Designing a minibinder for an XRE family regulator

The target is an XRE family transcriptional regulator from Rhodococcus hoagii.

Target sequence: MAYAIRLRRDELEHHMAAAGMTQQKDLAAAMHMSEPAISRALNHGRFGEGFIAGLLGAFPSLAFEDFFEIVAEERRYTVRQAAQRLGAPEAWYTEQLIAGVLPGRMIRSQWWLTERDIAACVDRLANSSRS

Starting binder, 94 residues: SRLAERLRRIVAILRRRAKTPVLRRIVRILEDGIEYIEENDIDEEEEEDGGSAVFQLFRLLKRKDREGGLEEFFRRLGLSDEDIEEIVRELRRR

Modelled complex:
Amino acid sequence: MAYAIRLRRDELEHHMAAAGMTQQKDLAAAMHMSEPAISRALNHGRFGEGFIAGLLGAFPSLAFEDFFEIVAEERRYTVRQAAQRLGAPEAWYTEQLIAGVLPGRMIRSQWWLTERDIAACVDRLANSSRS
Amino acid sequence: SRLAERLRRIVAILRRRAKTPVLRRIVRILEDGIEYIEENDIDEEEEEDGGSAVFQLFRLLKRKDREGGLEEFFRRLGLSDEDIEEIVRELRRR
């Protein structure tokens, strides 16, 4: 189980409106960040320490919990990590995913595998060896 | 980029014939990969990084080409010999 910080977008938009910030460029100016960086945070949930610090600095009367929450999320594995864990060739695993034989999904041009996906591969390999 | 253009030509061939789930998945991987390559200004020198699905697919296909199974792989997916020849030509293109 991994932990992540998630932006409470509705809370942020509420506080922006209360401060008269009607556009993302207003927030970017207040935080001393680029508009693309703000857009990534708001639209894709992609932000780092600088965004967190900048947001808290722009709204000094508010706390971390007013804008962010800690969530537990399912761990993600690359095809290489999954194949390595199983002692199988990466190319073999990739072919199984493309063929639809093994479960997985592609998100933004990367395979995303979960513990459950890896367990399905283990079960298939175990059944194959019992032939 | 040259990589993106080459992949577009391959996609054009595959999309005309993508009637099976596997072919449609390959087309999806390539299309998403072209967007990724153009968004990140990636060239062929950077393609060997192992994290992206399009590069994993590309390496898989190149491996099959070296080992002599590439044409049969595409034939089993329902492509004609003419389509396969065009795709192989594009994969081997510098």

The target's site spans helical residues, including Arg80, Glu90, Glu95 and Ile98, and strand and loop residues, including Met106, Ser109 and Trp111. Nothing was assayed, so all structures and binding effects are model predictions. Each round alters the working design, the best binder so far.

What do p.Arg25Trp, p.Asp32Asn, p.Ala53Tyr and p.Gln56Val do to the starting binder? They are expected to reduce affinity greatly. In helix 2, Arg25 and Asp32 hydrogen-bonded to target Ile98 and Ser109. In helix 4, Ala53 nestled against target Met106 and Trp111, and Gln56 hydrogen-bonded to target Glu90. Tyrosine may crowd its spot and valine cannot form that side-chain bond, but no reliable pose emerges to separate the causes.

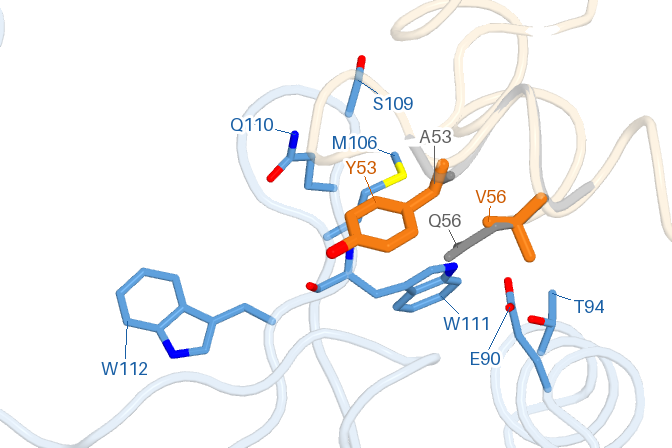
p.Ala53Tyr and p.Gln56Val overlaid on the earlier pose near target Glu90, Met106 and Trp111, with old side chains gray, new ones orange and target residues blue. Dashes in these pictures mark polar contacts in a single prediction; the text follows the consensus of the predictions, so the two can differ.

What about p.Leu57Ala alone, in helix 4? A large reduction in affinity is expected. Leu57 lay against target Ile98, and alanine leaves the placement uncertain. This design may depend on the leucine for hydrophobic contact or for its own packing.

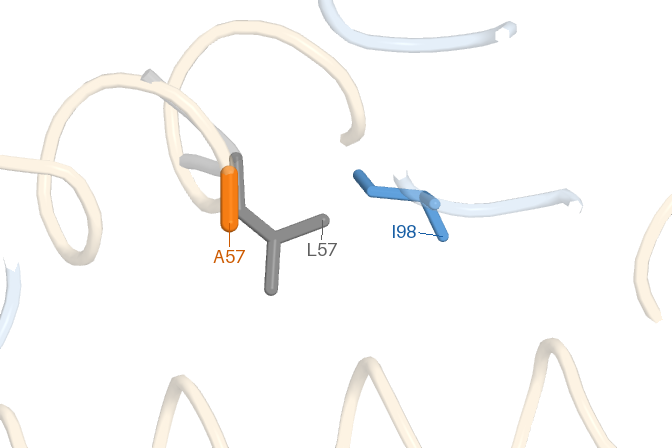
p.Leu57Ala overlaid on the earlier pose beside target Ile98.

How do p.Tyr36Lys, p.Gly51Leu, p.Ala53Met and p.Phe73Asn fare? Affinity is expected to fall steeply. Tyr36 rested on target Ser109, while Gly51 and Phe73 only grazed target Gln110 and Glu95. No dependable pose results. Methionine may be too bulky where Ala53's backbone bonded to target Ser109, though losing two aromatic rings could also matter.

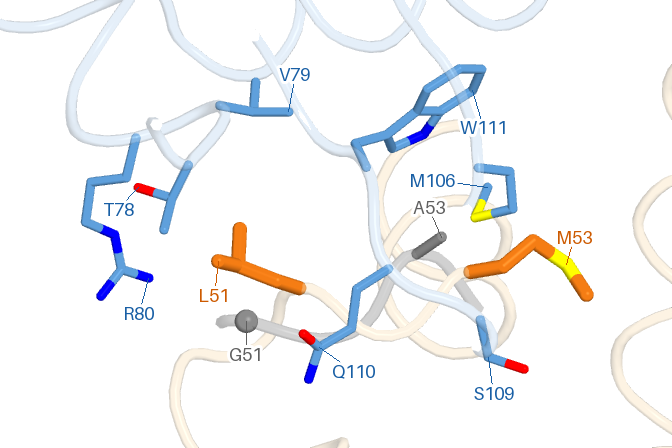
p.Ala53Met and p.Gly51Leu near target Arg80, Met106, Ser109 and Trp111.

What follows from p.Arg28Gln, p.Ala53Ser, p.Leu60Phe and p.Arg63Glu? These are expected to reduce affinity sharply. The arginines were peripheral, brushing target Met106 and Ala91, while Leu60 leaned on target Glu95. Serine adds polarity beside a nonpolar patch, phenylalanine adds a rigid ring, and glutamate adds negative charge near an acidic helix. Any could contribute, and the new contacts are unresolved.

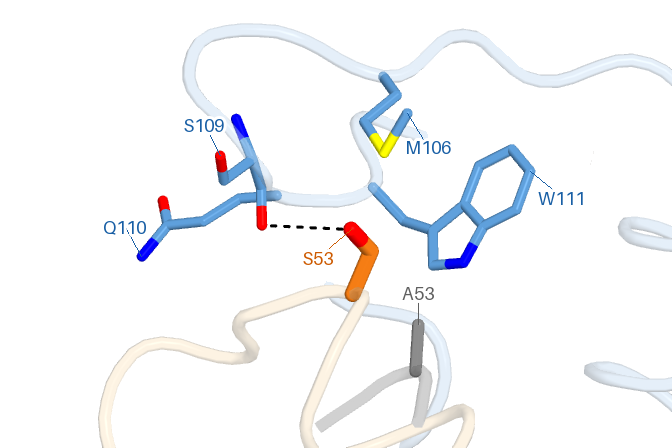
p.Ala53Ser beside target Met106, Ser109, Gln110 and Trp111.

And p.Val22Lys, p.Ile29Tyr, p.Ser52Asn and p.Arg63Ala? The set is expected to reduce affinity. In helix 2, Val22 covered target Ile98 and Ala99, and Ile29 bridged target Ile98 and Met106; the other two hardly reached the target. A charge and a large ring may suit this greasy surface poorly, but the model cannot place the variant reliably.

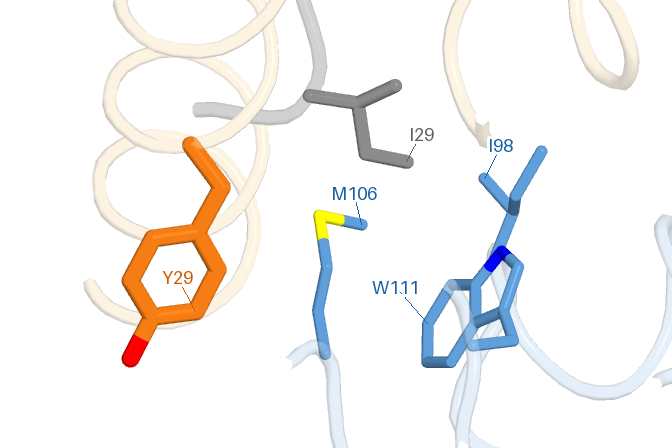
p.Ile29Tyr beside target Ile98, Met106 and Trp111.

What does p.Arg25Phe do by itself? It is expected to reduce affinity greatly, and the pose becomes doubtful. Arg25 both lay against target Ile98 and hydrogen-bonded to its backbone. Phenylalanine offers only nonpolar contact. Tryptophan was also part of a losing set, suggesting that a ring cannot replace arginine's long, flexible hydrogen-bond donor.

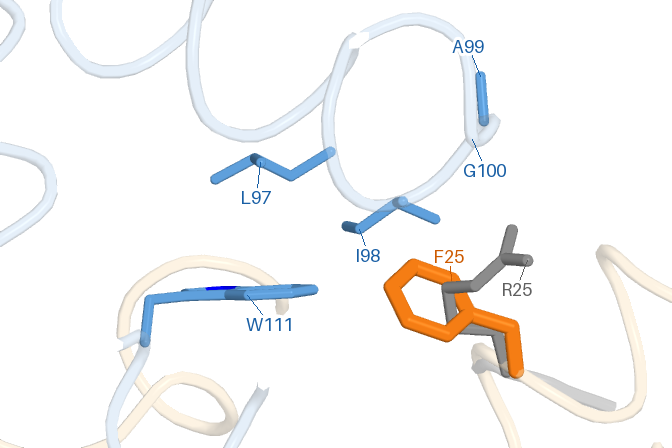
p.Arg25Phe overlaid on the earlier pose near target Leu97, Ile98, Ala99 and Gly100.

How does the binder take p.Ile29Met, p.Gly33Leu, p.Ser52Ala and p.Leu57Ile? Reduced affinity is expected. Ile29 and Leu57 both met target Ile98, while Gly33 and Ser52 skimmed target Ser109. The replacements are nonpolar, so altered shape or crowding is plausible, though no trustworthy pose confirms it.

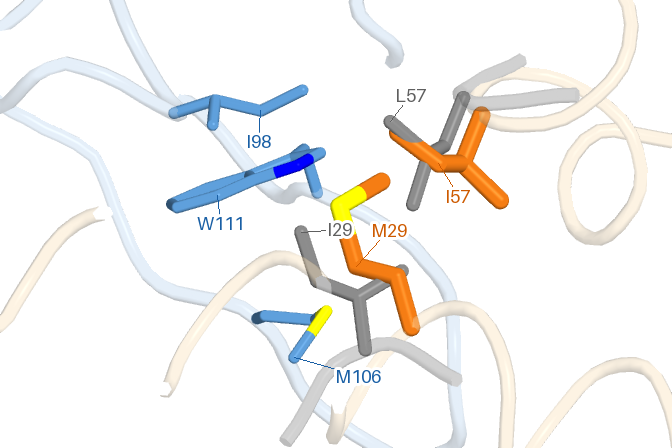
p.Ile29Met and p.Leu57Ile near target Ile98, Met106 and Trp111.

What is the effect of p.Lys64Gln, in helix 4? It is expected to reduce affinity. Lys64 formed a salt bridge with target Glu95, which neutral glutamine cannot do. The variant has no settled pose, so this design may rely on that attraction to stay in place.

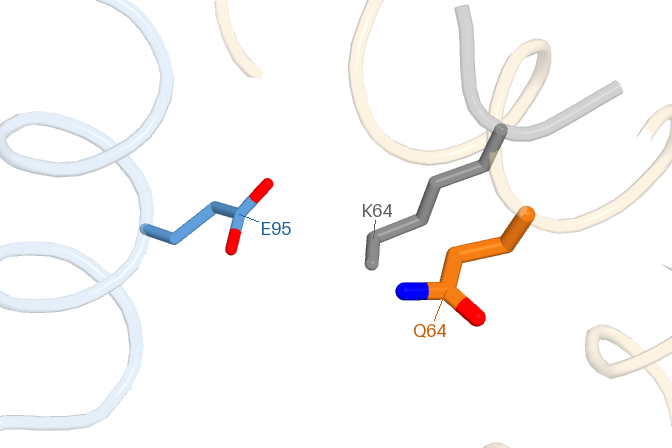
p.Lys64Gln beside target Glu95.

What happens with p.Ile29Val and p.Leu60Tyr? Affinity is expected to drop, and the placement is again unclear. Valine shortens the side chain that spanned target Ile98 and Met106, and tyrosine puts a ring where leucine met target Glu95. Either a gap or a clash could be responsible.

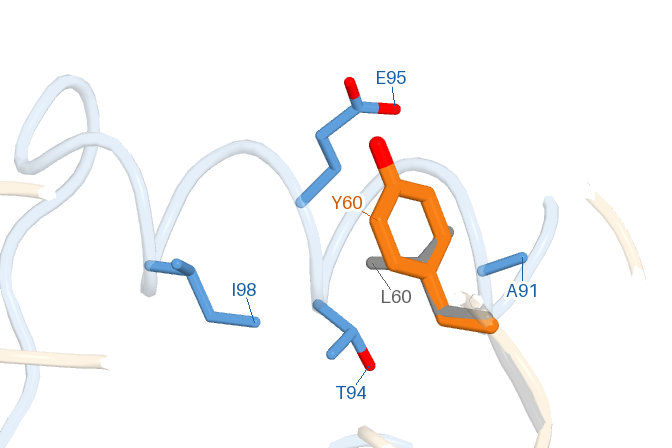
p.Leu60Tyr overlaid on the earlier pose near target Ala91, Thr94, Glu95 and Ile98.

What does p.Gly51Asp do in the loop before helix 4? It is expected to enhance affinity greatly. Glycine merely grazed target Gln110, whereas aspartate forms a salt bridge with target Arg80, despite lying near the like-charged target Glu90. Leu60 gains contact with target Ala91 and Thr94, while Ala53 loses target Trp111. The new charge pair, or a less floppy loop, probably helps seat the binder. This becomes the working design.

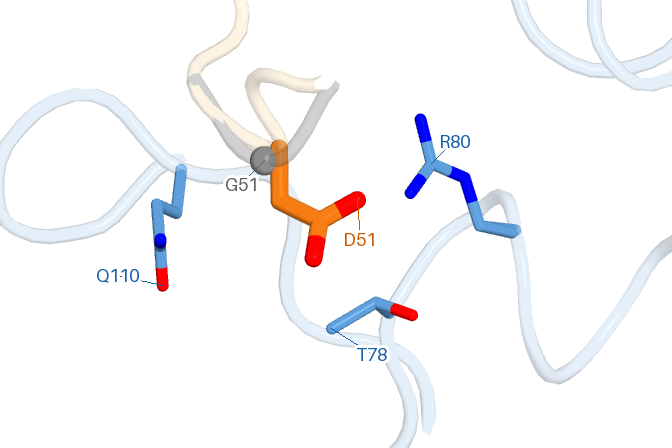
p.Gly51Asp near target Thr78, Arg80 and Gln110.

What do p.Asp41Gly and p.Phe73Tyr bring? The pair is expected to enhance affinity, and both are kept. Loop position 41 has no lasting target contact either way. In helix 5, tyrosine settles against target Glu95, which phenylalanine only brushed. Its hydroxyl may suit that polar neighbor, although the two substitutions were not tried separately.

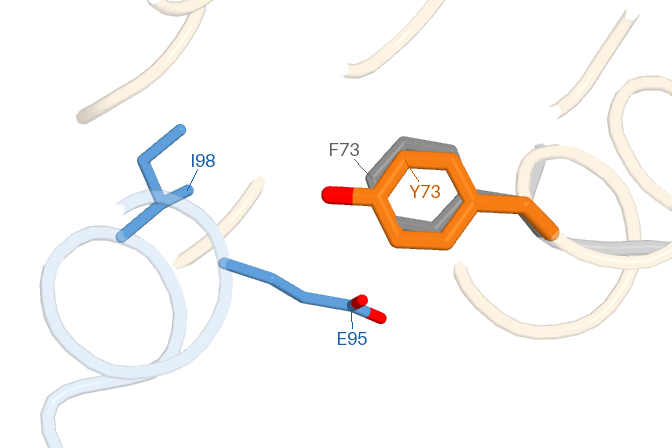
p.Phe73Tyr beside target Glu95 and Ile98.

How about p.Ile34Val, p.Gln56Asn, p.Leu60Met and p.Arg63Val? Enhanced affinity is expected, and all four carry forward. Gln56 was touching target Val79; the shorter asparagine also meets target Thr94 and Trp111 and hydrogen-bonds to target Glu90. Met60 retains leucine's partners, position 63 shifts from target Pro89 to Ala91, and position 34 stays off the interface. Asp51 loses its salt bridge and its proximity to target Glu90, while binder Glu48 gains a backbone hydrogen bond to target Arg80. Helix 4 seems to fit more snugly, but the credit cannot be divided.

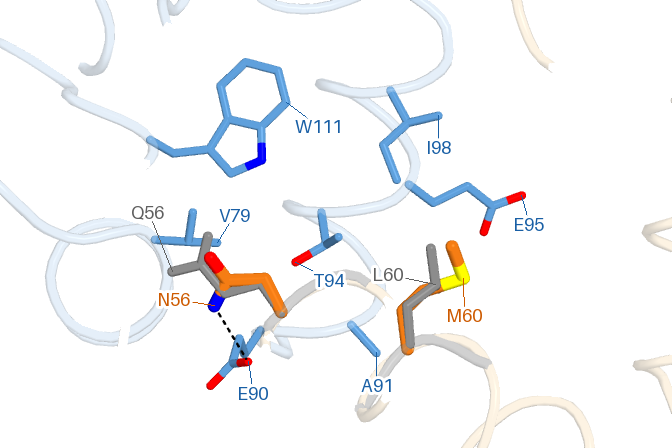
p.Leu60Met and p.Gln56Asn near target Val79, Glu90, Thr94, Glu95 and Trp111, with the old binder overlaid on the new pose.

What comes of p.Tyr36Phe, p.Asp51Leu, p.Ser52Asn and p.Arg59Tyr? They are expected to reduce affinity greatly, leaving no credible pose. Tyr36 and Ser52 adjoined target Ser109, and Asp51 rested on target Thr78. Arg59, though close to the positive target Arg80, formed a salt bridge with target Glu90. Losing that bridge or the loop's aspartate could explain the fall.

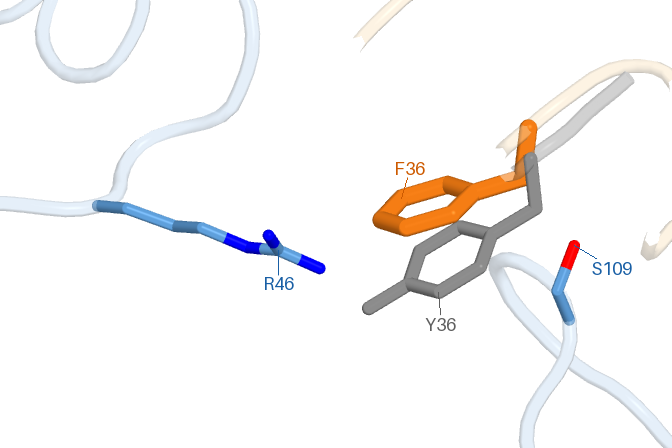
p.Tyr36Phe overlaid on the earlier pose near target Arg46 and Ser109.

And p.Glu48Asp, p.Ala53Leu, p.Asn56Gln and p.Lys64Ala? A steep reduction in affinity is expected. The set disturbs the residues bonded to target Arg80, Ser109, Glu90 and Glu95, respectively. Leucine and glutamine may be too long for the close fit, and alanine cannot form a salt bridge. With the pose uncertain, these remain inferences.

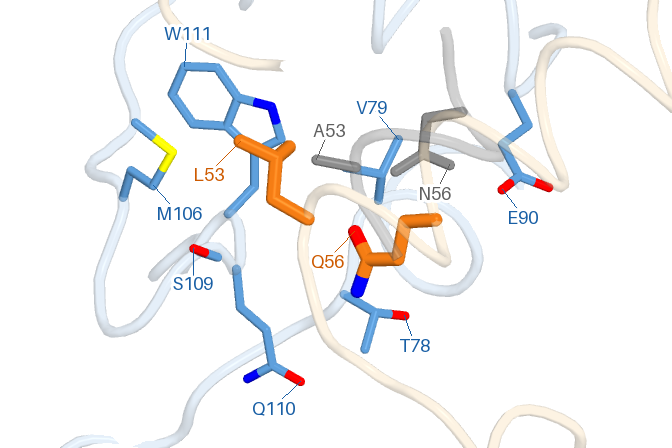
p.Ala53Leu and p.Asn56Gln near target Val79, Glu90, Met106, Ser109 and Trp111.

What do p.Val22Thr and p.Arg94Leu change? Affinity is expected to stay about the same, so neither is kept. Val22 by now only skimmed target Ile98 and Ala99, and the similarly sized threonine rests on Ile98. The binder's last residue makes no lasting contact either way. Target Arg80 trades Glu48's backbone bond for Asp51's salt bridge, perhaps an even exchange.

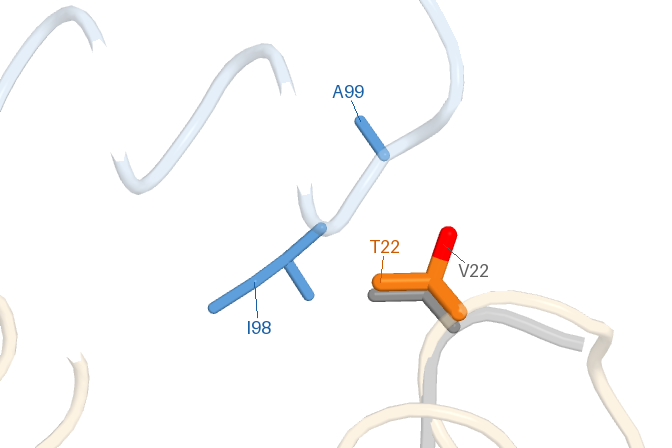
p.Val22Thr beside target Ile98 and Ala99.

How do p.Ile26Leu, p.Tyr36Phe, p.Leu57Ala and p.Lys64Gln fare together? They are expected to leave affinity essentially unchanged, and the working design stands. Leu26 preserves contact with target Ile98, Phe36 lets go of target Ser109, and Gln64 replaces the salt bridge to target Glu95 with a hydrogen bond. Position 57 only grazes target Thr94 and Ile98, before and after. The substitutions at 57 and 64 each hurt the starting design, so their cost appears to depend on context, perhaps because other contacts now hold the binder.

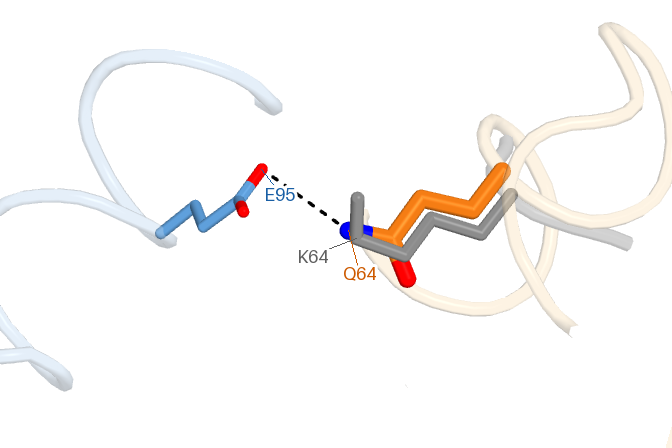
p.Lys64Gln beside target Glu95.

The best design overall carries p.Ile34Val, p.Asp41Gly, p.Gly51Asp, p.Gln56Asn, p.Leu60Met, p.Arg63Val and p.Phe73Tyr. It has a confidently modelled interface and is expected to bind far more strongly than the start.

Final sequence: SRLAERLRRIVAILRRRAKTPVLRRIVRILEDGVEYIEENGIDEEEEEDGDSAVFNLFRMLKVKDREGGLEEYFRRLGLSDEDIEEIVRELRRR

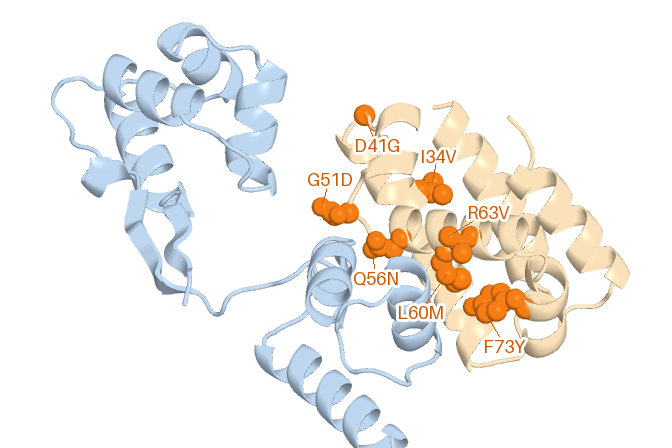
The final complex, with the target pale blue, the binder pale orange and side chains that differ from the start as orange spheres.

For this target, the predictions favor covering its Ile98 and Met106 with aliphatic side chains at binder positions 26 and 29, with Arg25 bonding to the backbone of Ile98. They favor aspartate at binder position 51, near target Thr78 and Arg80, the clearest single gain even though its salt bridge comes and goes. Alanine suits binder position 53 beside target Ser109: every replacement belonged to a losing set, though none was isolated.

Along the target's acidic helix, the predictions favor the binder's Asn56 and Arg59 for Glu90, nonpolar Met60 and Val63 over Ala91, and Tyr73 and Lys64 for Glu95. Binder positions 22, 36, 57 and 64 tolerate some change in the improved design. The predictions argue against aromatic rings at position 25 and, on the weaker evidence of combined substitutions, against rings at 29, 59 and 60, leucine at 51 and added bulk at 53.